Q: What is the target?

A: It is a YceI-like domain-containing protein from Sunxiuqinia, or possibly one domain of it. The site consists mostly of loops, with hydrophobic side chains alongside some polar and acidic ones.

Q: The target sequence is: MKAPWIIIGVLLMLSCQAAGSGSSGEKDPFSKYMFDQVHIQGKTNVNSFHLEYREDEFCRVPGDLNAKNTNLEIDIPAAQVEADSQVMLKDFLELINAAEYPNISIEIARNEISFQHAEEETKLIELSLNGIKKQFECTTYTQACFGDQWCLNGQLKIRLTDFDIEPPHKFLGLVKVKDEIFINFRILFS

The starting minibinder, 64 residues long, is: MEIPLKKEKDRKEWEKLKKEDPEIAEKFASYLEEKGLDFDNLTDEQKKEVASKIVQALYYGGDM

Folding the sequences together gives this model.
């Protein structure tokens, strides 16, 4: 019989808050983060489609640089993204094979994070989709935000074929999904 | 609901669409009939128009 993978997935979704509990000797000016905006945009030959997700609670910034995984991360249950319609959400879930791999994640290493103003920088991020994890160059800019918090904005372009997803043709080939997907995110530090 | 299709691949996809989303299949076929369009002879401009109508009907609830 198939393993109860759903139970394992639920436990992983709860681990974010525990990951930031460690503390080293040096203090960062900001100790908490959340991906308060994630936007996923794709195109066809005739339209664009948009999906959004956001975290509502902060996670702790990793303080222990000796830890094996010192990443800031978001785990997105694909079924919980916001779409323009339920049909669009259904099509998105089929596109990314969410039945088998229900989560999308974005990770950025703690050492990529600087609390200094920067207009445009290139940073490395890891994206997990369809059971495949790959590293991408992401364009970022950082600024003070909301008065006394810090914001890192990132944008990247991926290809569905990077994740072994062939862009589908739908409706007897009349609607063609393009290979390029654009992802924009904001990390809010507090 | 039927539309004339020359290619076997298109006939298979049409049968799948009718099974999975009969309301959209009916709107698609009715639109082609109303406009007097033959799927196998659509111009590029007509393909874009039909595709736009399908997307609007499917995702935003409009009529074709």
């Amino acid at each position: 019989m198939k393993a109860p993978w759903i139970i394992i997935g639920v436990l992983l979704m709860l681990s974010c808050q525990a990951a930031g509990s460690g503390s080293s000797g040096e203090k960062d000016p900001f100790s908490k983060y959340m991906f308060d905006q994630v936007h996923i945009q794709g195109k066809t030959n005739v339209n664009s489609f948009h999906l959004e997700y956001r975290e509502d609670e902060f996670c702790r910034v990793p303080g222990d640089l000796n830890a094996k995984n010192t990443n800031l991360e978001i785990d997105i249950p694909a079924a919980q993204v916001e779409a323009d319609s339920q049909v669009m959400l259904k099509d998105f879930l089929e596109l990314i094979n969410a039945a088998e791999y229900p989560n999308i994640s974005i990770e950025i290493a703690r050492n990529e994070i600087s609390f200094q103003h920067a207009e445009e920088e290139t940073k490395l991020i890891e994206l997990s989709l369809n059971g495949i994890k790959k590293q991408f160059e992401c364009t970022t800019y950082t600024q003070a935000c909301f008065g006394d918090q810090w914001c890192l904005n990132g944008q990247l372009k991926i290809r569905l074929t990077d994740f072994d997803i062939e862009p589908p043709h739908k409706f007897l080939g009349l609607v063609k999904v393009k290979d390029e997907i654009f992802i924009n995110f904001r990390i809010l530090f507090s | 609901m039927e539309i004339p299709l020359k290619k076997e691949k298109d006939r298979k996809e049409w049968e799948k669409l009718k099974k999975e989303d009969p309301e959209i299949a009916e709107k698609f076929a009715s639109y082609l009939e109303e406009k007097g369009l033959d799927f196998d002879n659509l111009t590029d401009e007509q393909k874009k128009e039909v595709a736009s109508k399908i997307v609007q009907a499917l995702y935003y609830g409009g009529d074709m």

How do they meet?

A: The binder's three helices gather around a target loop bearing Phe171, Leu172 and Leu174. Its third helix also reaches target Val46, Asn47 and the stretch from Asp84 to Asp91. All structures and binding effects here, however plausible, are computed rather than measured.

Q: With the start as the reference, the first candidate has valine in place of Asp10, which lies against target Leu172, and glycine in place of Ala51, against target Val46 and Leu174. What happens?

A: It is predicted to bind more tightly and becomes the reference. Val10 keeps the contact, Gly51 only grazes the target, and binder Glu13 loses a hydrogen bond to the Leu172 backbone. Valine may suit a leucine neighbor better than a charge does, and glycine may ease crowding, but neither is tested alone.

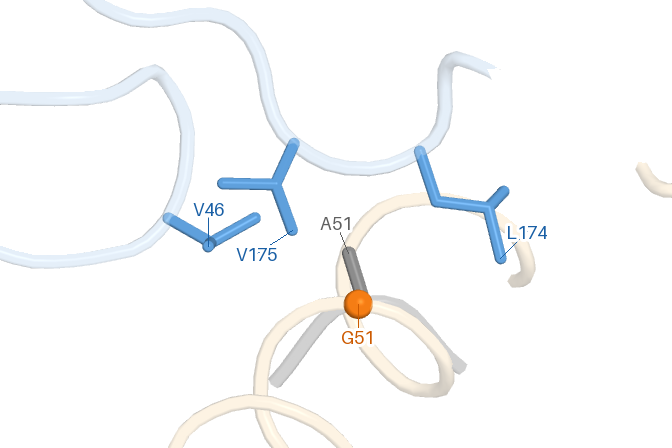
Glycine in place of Ala51, with the old residue gray, the new orange, and target Val46, Leu174 and Val175 blue. Dashes in these pictures mark polar contacts in a single prediction; only those that persist from model to model count as bonds in the text.

Q: What about lysine in place of Trp14, which rests on target Leu172, with threonine in place of Gly51?

A: The pair is computed to be strongly unfavorable. No reliable bound arrangement emerges, so lost hydrophobic cover and crowding at position 51 are only possibilities.

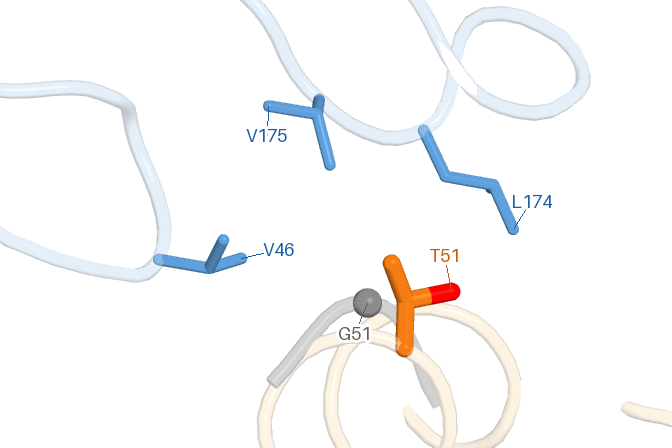
Threonine in place of Gly51, near target Val46, Leu174 and Val175.

Q: In the second helix, Phe28 touches target Leu172 and Leu174, while Glu34 has no lasting target contact. What of methionine in place of Phe28 and arginine in place of Glu34?

A: These are expected to enhance affinity, and both join the reference. Met28 keeps only Leu172, and Arg34 stays off the target. Binder Ile24 now meets target Phe171 and binder Ile54 reaches Leu174, so flexible methionine may let its neighbors settle closer.

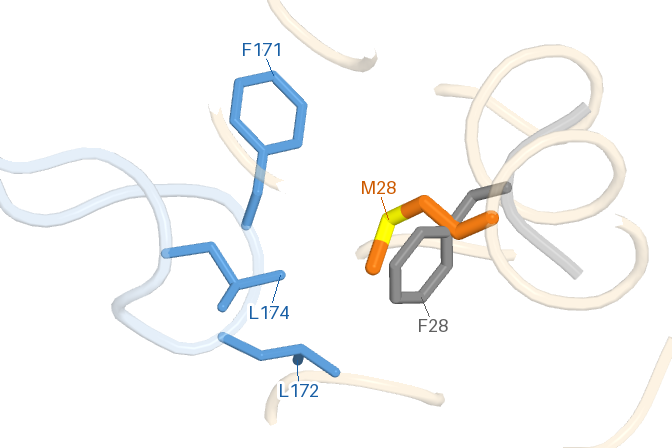
Methionine in place of Phe28, near target Phe171, Leu172 and Leu174.

Q: And proline in place of Phe39, a loop residue against target Leu172 and Leu174, with isoleucine in place of Gly51, which skims target Val46, Leu174 and Val175?

A: This candidate is predicted to bind far more weakly. Its placement is uncertain, but proline could distort the binder's loop, and isoleucine may not fit.

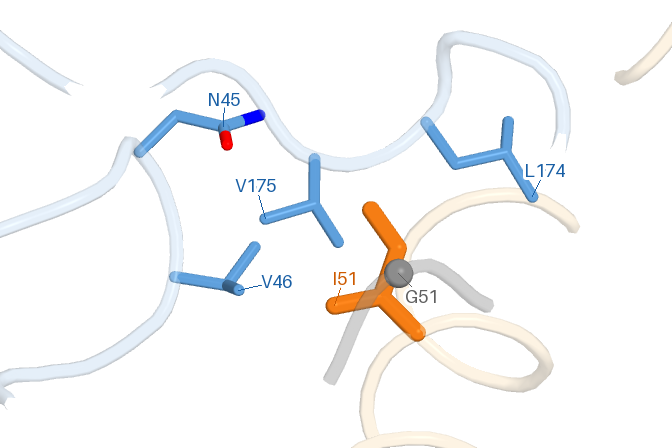
Isoleucine in place of Gly51, near target Asn45, Val46, Leu174 and Val175.

Q: Lys47, in the binder's third helix, lies along target Leu174. How does arginine in place of Lys47 fare with aspartate in place of Gly51?

A: The combination is predicted to be highly deleterious, again without a trustworthy complex. Like threonine and isoleucine, aspartate may be too large for position 51, and it would put a charge among hydrophobic groups.

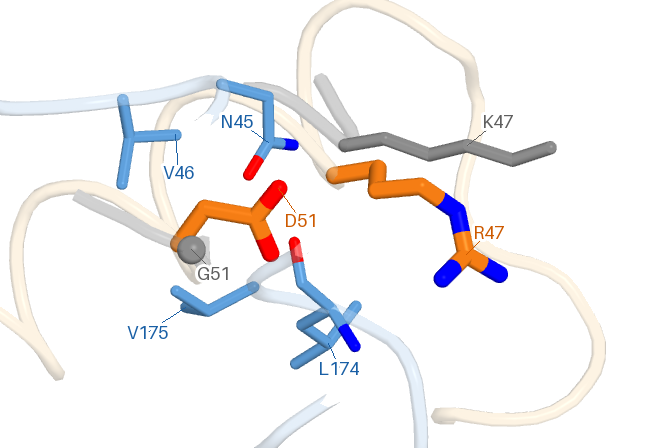
Aspartate in place of Gly51 and arginine in place of Lys47, near target Val46 and Leu174.

Q: What about threonine in place of Leu58, which touches target Val87 and Phe171, and glutamate in place of Gly62, a loop residue with no regular target partner?

A: The pair is computed to be favorable and is carried into the reference. Thr58 keeps only Phe171, and Glu62 makes no lasting contact. Binder Tyr59 gains Phe171 and binder Glu13 regains target Leu172, though some other packing loosens. The smaller threonine may let Phe171 approach the tyrosine.

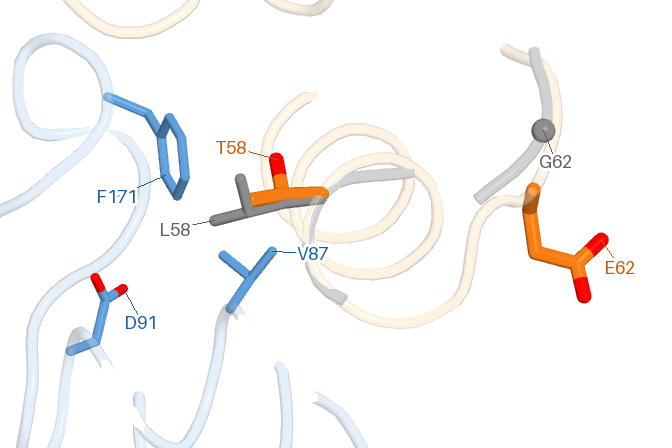
Threonine in place of Leu58 and glutamate in place of Gly62, with target Val87, Asp91 and Phe171.

Q: Suppose there is valine in place of Trp14, on target Leu172, and tryptophan in place of Ile54, on target Phe171?

A: That is expected to reduce affinity greatly. Val14 hardly reaches Leu172. Trp54 contacts target Lys170, Phe171 and Val175, but binder Thr58 and Tyr59 lose Phe171, suggesting that the large ring disturbs its seating.

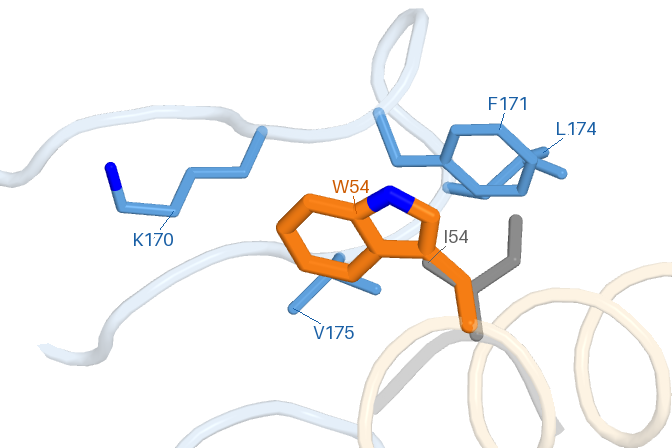
Tryptophan in place of Ile54, near target Lys170, Phe171 and Val175.

Q: And isoleucine in place of Trp14, with leucine in place of Ser52, which just brushes target Val46?

A: Binding is predicted to be much weaker. Ile14 makes only glancing contact with target Leu172, binder Val10 loses it, and Leu52 adds little. Tryptophan's broad ring is probably hard to replace with a smaller side chain.

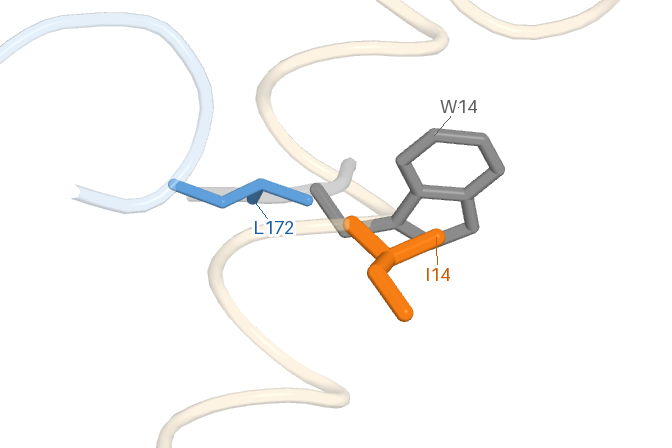
Isoleucine in place of Trp14, near target Leu172.

Q: What follows from leucine in place of Phe39, which spans target Leu172 and Leu174, and glutamine in place of Lys48, which grazes target Val46?

A: The candidate is predicted to bind more weakly. Gln48 settles against Val46 and hydrogen-bonds to the backbone of target Asn45, but Leu39 misses Leu174. The new bond apparently cannot repay the lost packing.

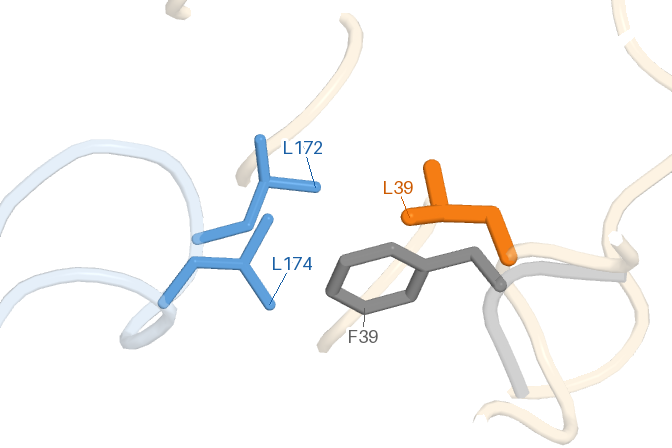
Leucine in place of Phe39, near target Leu172 and Leu174.

Q: Met28 now only skims target Leu172 and Leu174. What about tryptophan in place of Met28, plus isoleucine in place of Lys47, on Leu174?

A: This is computed to be very unfavorable. Trp28 reaches target Phe171 and Leu172, and Ile47 keeps Leu174, but binder Leu17 loses Phe171. The added bulk may displace a useful neighbor.

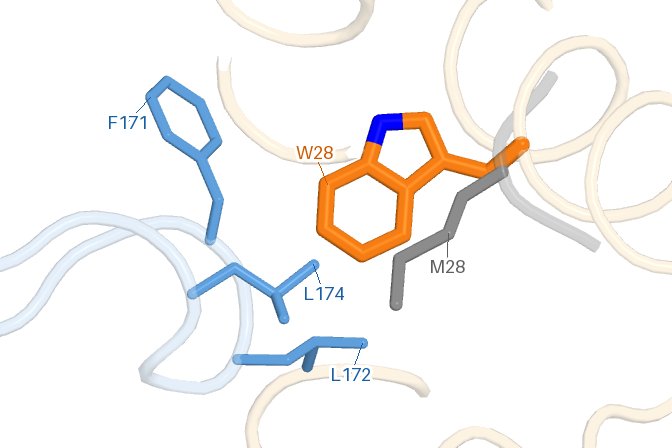
Tryptophan in place of Met28, near target Phe171, Leu172 and Leu174.

Q: How about tyrosine in place of that same Lys47, with phenylalanine in place of Tyr60, which hydrogen-bonds to target Asp84?

A: The mutations are predicted to be deleterious. Tyr47 still touches target Leu174 and Phe60 still touches Asp84, but the hydrogen bond goes with the hydroxyl, a plausible part of the cost.

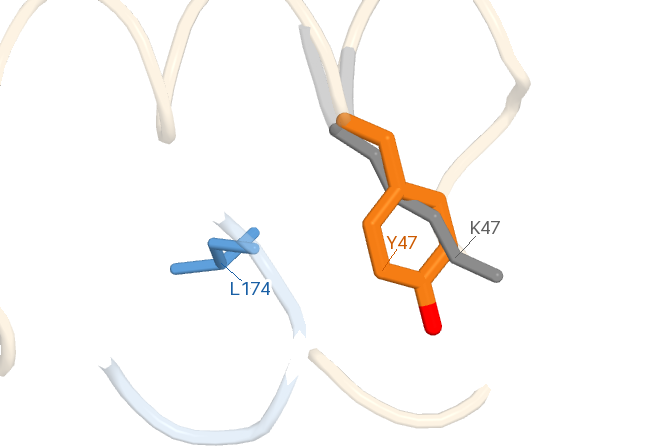
Tyrosine in place of Lys47, near target Leu174.

Q: Tyr59 touches target Val87, Met88 and Phe171, and hydrogen-bonds to target Asp91 and, through its backbone, Ser85. What of threonine in place of Tyr59, with phenylalanine in place of Leu17, another Phe171 partner?

A: A large drop in affinity is expected. Phe17 adds target Leu172, but Thr59 only brushes Ser85 and Met88, and binder Tyr60 loses its bond to target Asp84. Threonine seems too short to bridge this patch.

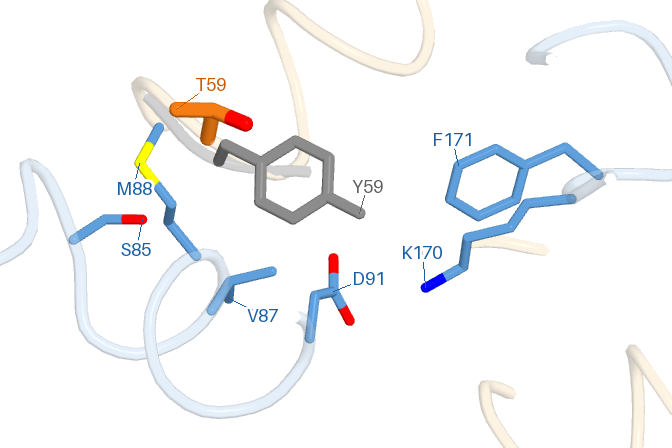
Threonine in place of Tyr59, with target Ser85, Val87, Met88, Asp91 and Phe171.

Q: And tryptophan in place of Leu5, a loop residue on target Leu172, with isoleucine in place of Lys47, on target Leu174?

A: This candidate is predicted to bind much more weakly. Both positions keep their partners, yet binder Val10 and Leu17 lose theirs. Leu17 slips in both Ile47 candidates, so that mutation may contribute.

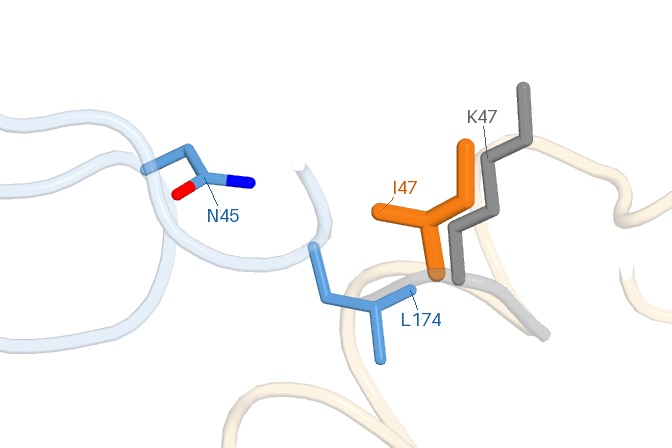
Isoleucine in place of Lys47, near target Asn45 and Leu174.

Q: What about leucine in place of Val10, against target Leu172, and tryptophan in place of Ile24, against target Phe171?

A: The pair is computed to be unfavorable. Leu10 holds its contact, but Trp24 scarcely meets Phe171 and binder Leu17 loses it, perhaps because tryptophan fits poorly there.

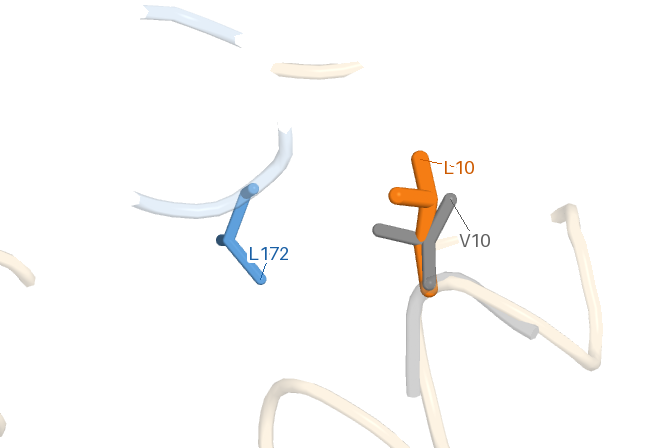
Leucine in place of Val10, near target Leu172.

Q: What happens with valine in place of both Leu5 and Leu17, which touch target Leu172 and Phe171 respectively?

A: The effect is predicted to be severely deleterious. Val5 loses steady contact, Val17 merely grazes Leu172, and binder Val10 and Glu13 let go of it. The shorter side chains probably leave the target loop poorly covered.

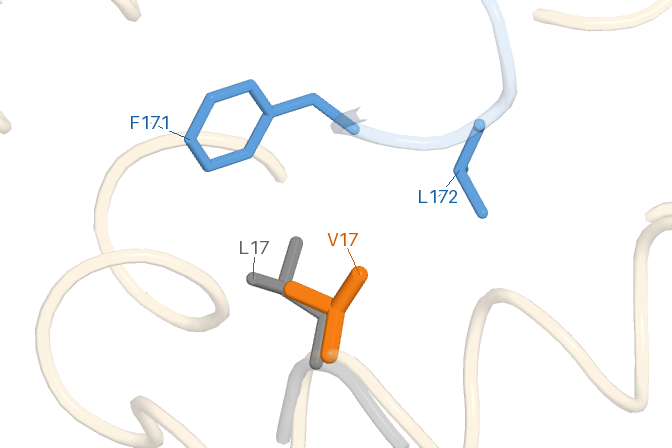
Valine in place of Leu17, near target Phe171 and Leu172.

Q: And threonine in place of Leu17, on target Phe171, with phenylalanine in place of Lys47, on target Leu174?

A: These are expected to reduce affinity. Phe47 touches target Gly173 as well as Leu174, but Thr17 has no lasting target contact, again suggesting that leucine's reach matters.

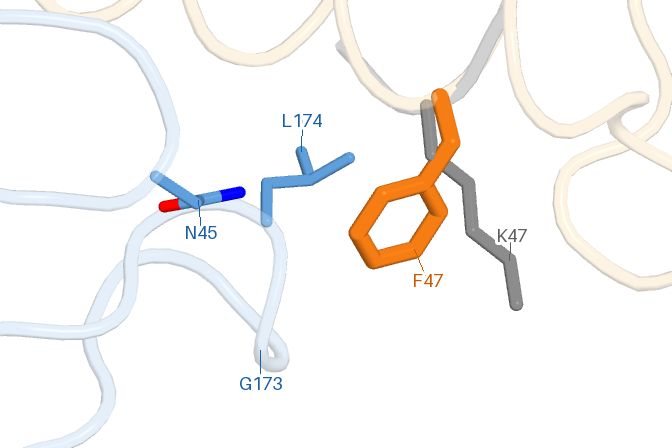
Phenylalanine in place of Lys47, near target Asn45, Gly173 and Leu174.

Q: What of tyrosine in place of both Ile3, which skims target Leu172, and Ile54, which rests on target Phe171?

A: That is computed to be strongly unfavorable. Tyr3 has no stable contact. Tyr54 keeps Phe171, which now meets binder Trp14, Met28 and Phe39 and leaves Thr58 and Tyr59. As with tryptophan, a ring at position 54 appears to shift it.

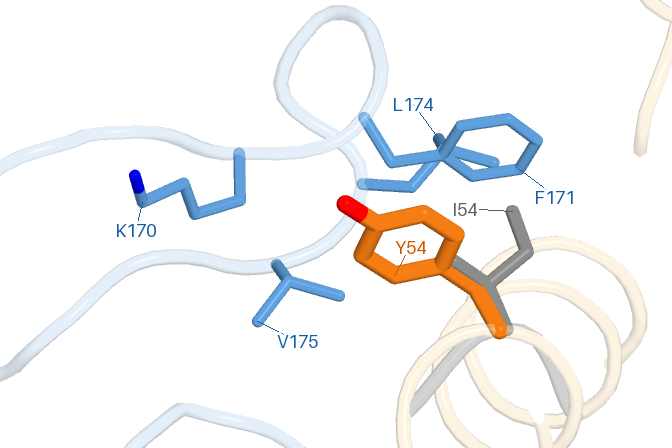
Tyrosine in place of Ile54, near target Lys170, Phe171, Leu174 and Val175.

Q: Which candidate ranks highest overall?

A: The one carrying Val10, Met28, Arg34, Gly51, Thr58 and Glu62. It is predicted to bind far more tightly than the start, with a confidently modelled interface. Its sequence is: MEIPLKKEKVRKEWEKLKKEDPEIAEKMASYLERKGLDFDNLTDEQKKEVGSKIVQATYYGEDM

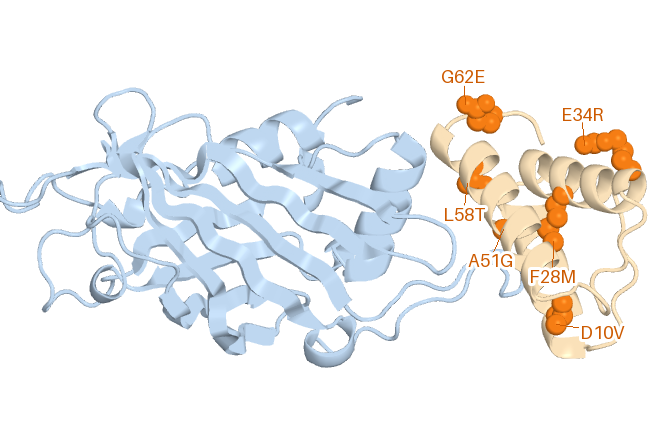
The whole final complex, with the target pale blue, the binder pale orange, and side chains that differ from the start as orange spheres.

Q: What does this target want from a binder?

A: Since the mutations come in pairs, single preferences are inferences, but the predictions favor a fitted hydrophobic cradle for the target loop. Binder Leu5, Val10, Trp14 and Phe39 cover target Leu172, with large aromatics preferred at 14 and 39. Medium-sized aliphatic Leu17, Ile24 and Ile54, along with the smaller Thr58, hold target Phe171. Binder Phe39, Val50 and the long chain of Lys47 meet target Leu174.

Beside that cradle, the predictions favor tyrosines at binder positions 59 and 60, hydrogen-bonding to target Asp91 and Asp84, with glycine at 51 and flexible methionine at 28. They disfavor branched or charged residues at 51, bulky rings at 24, 28 and 54, and shorter side chains at 5, 14, 17, 39 and 59, even when new contacts form elsewhere.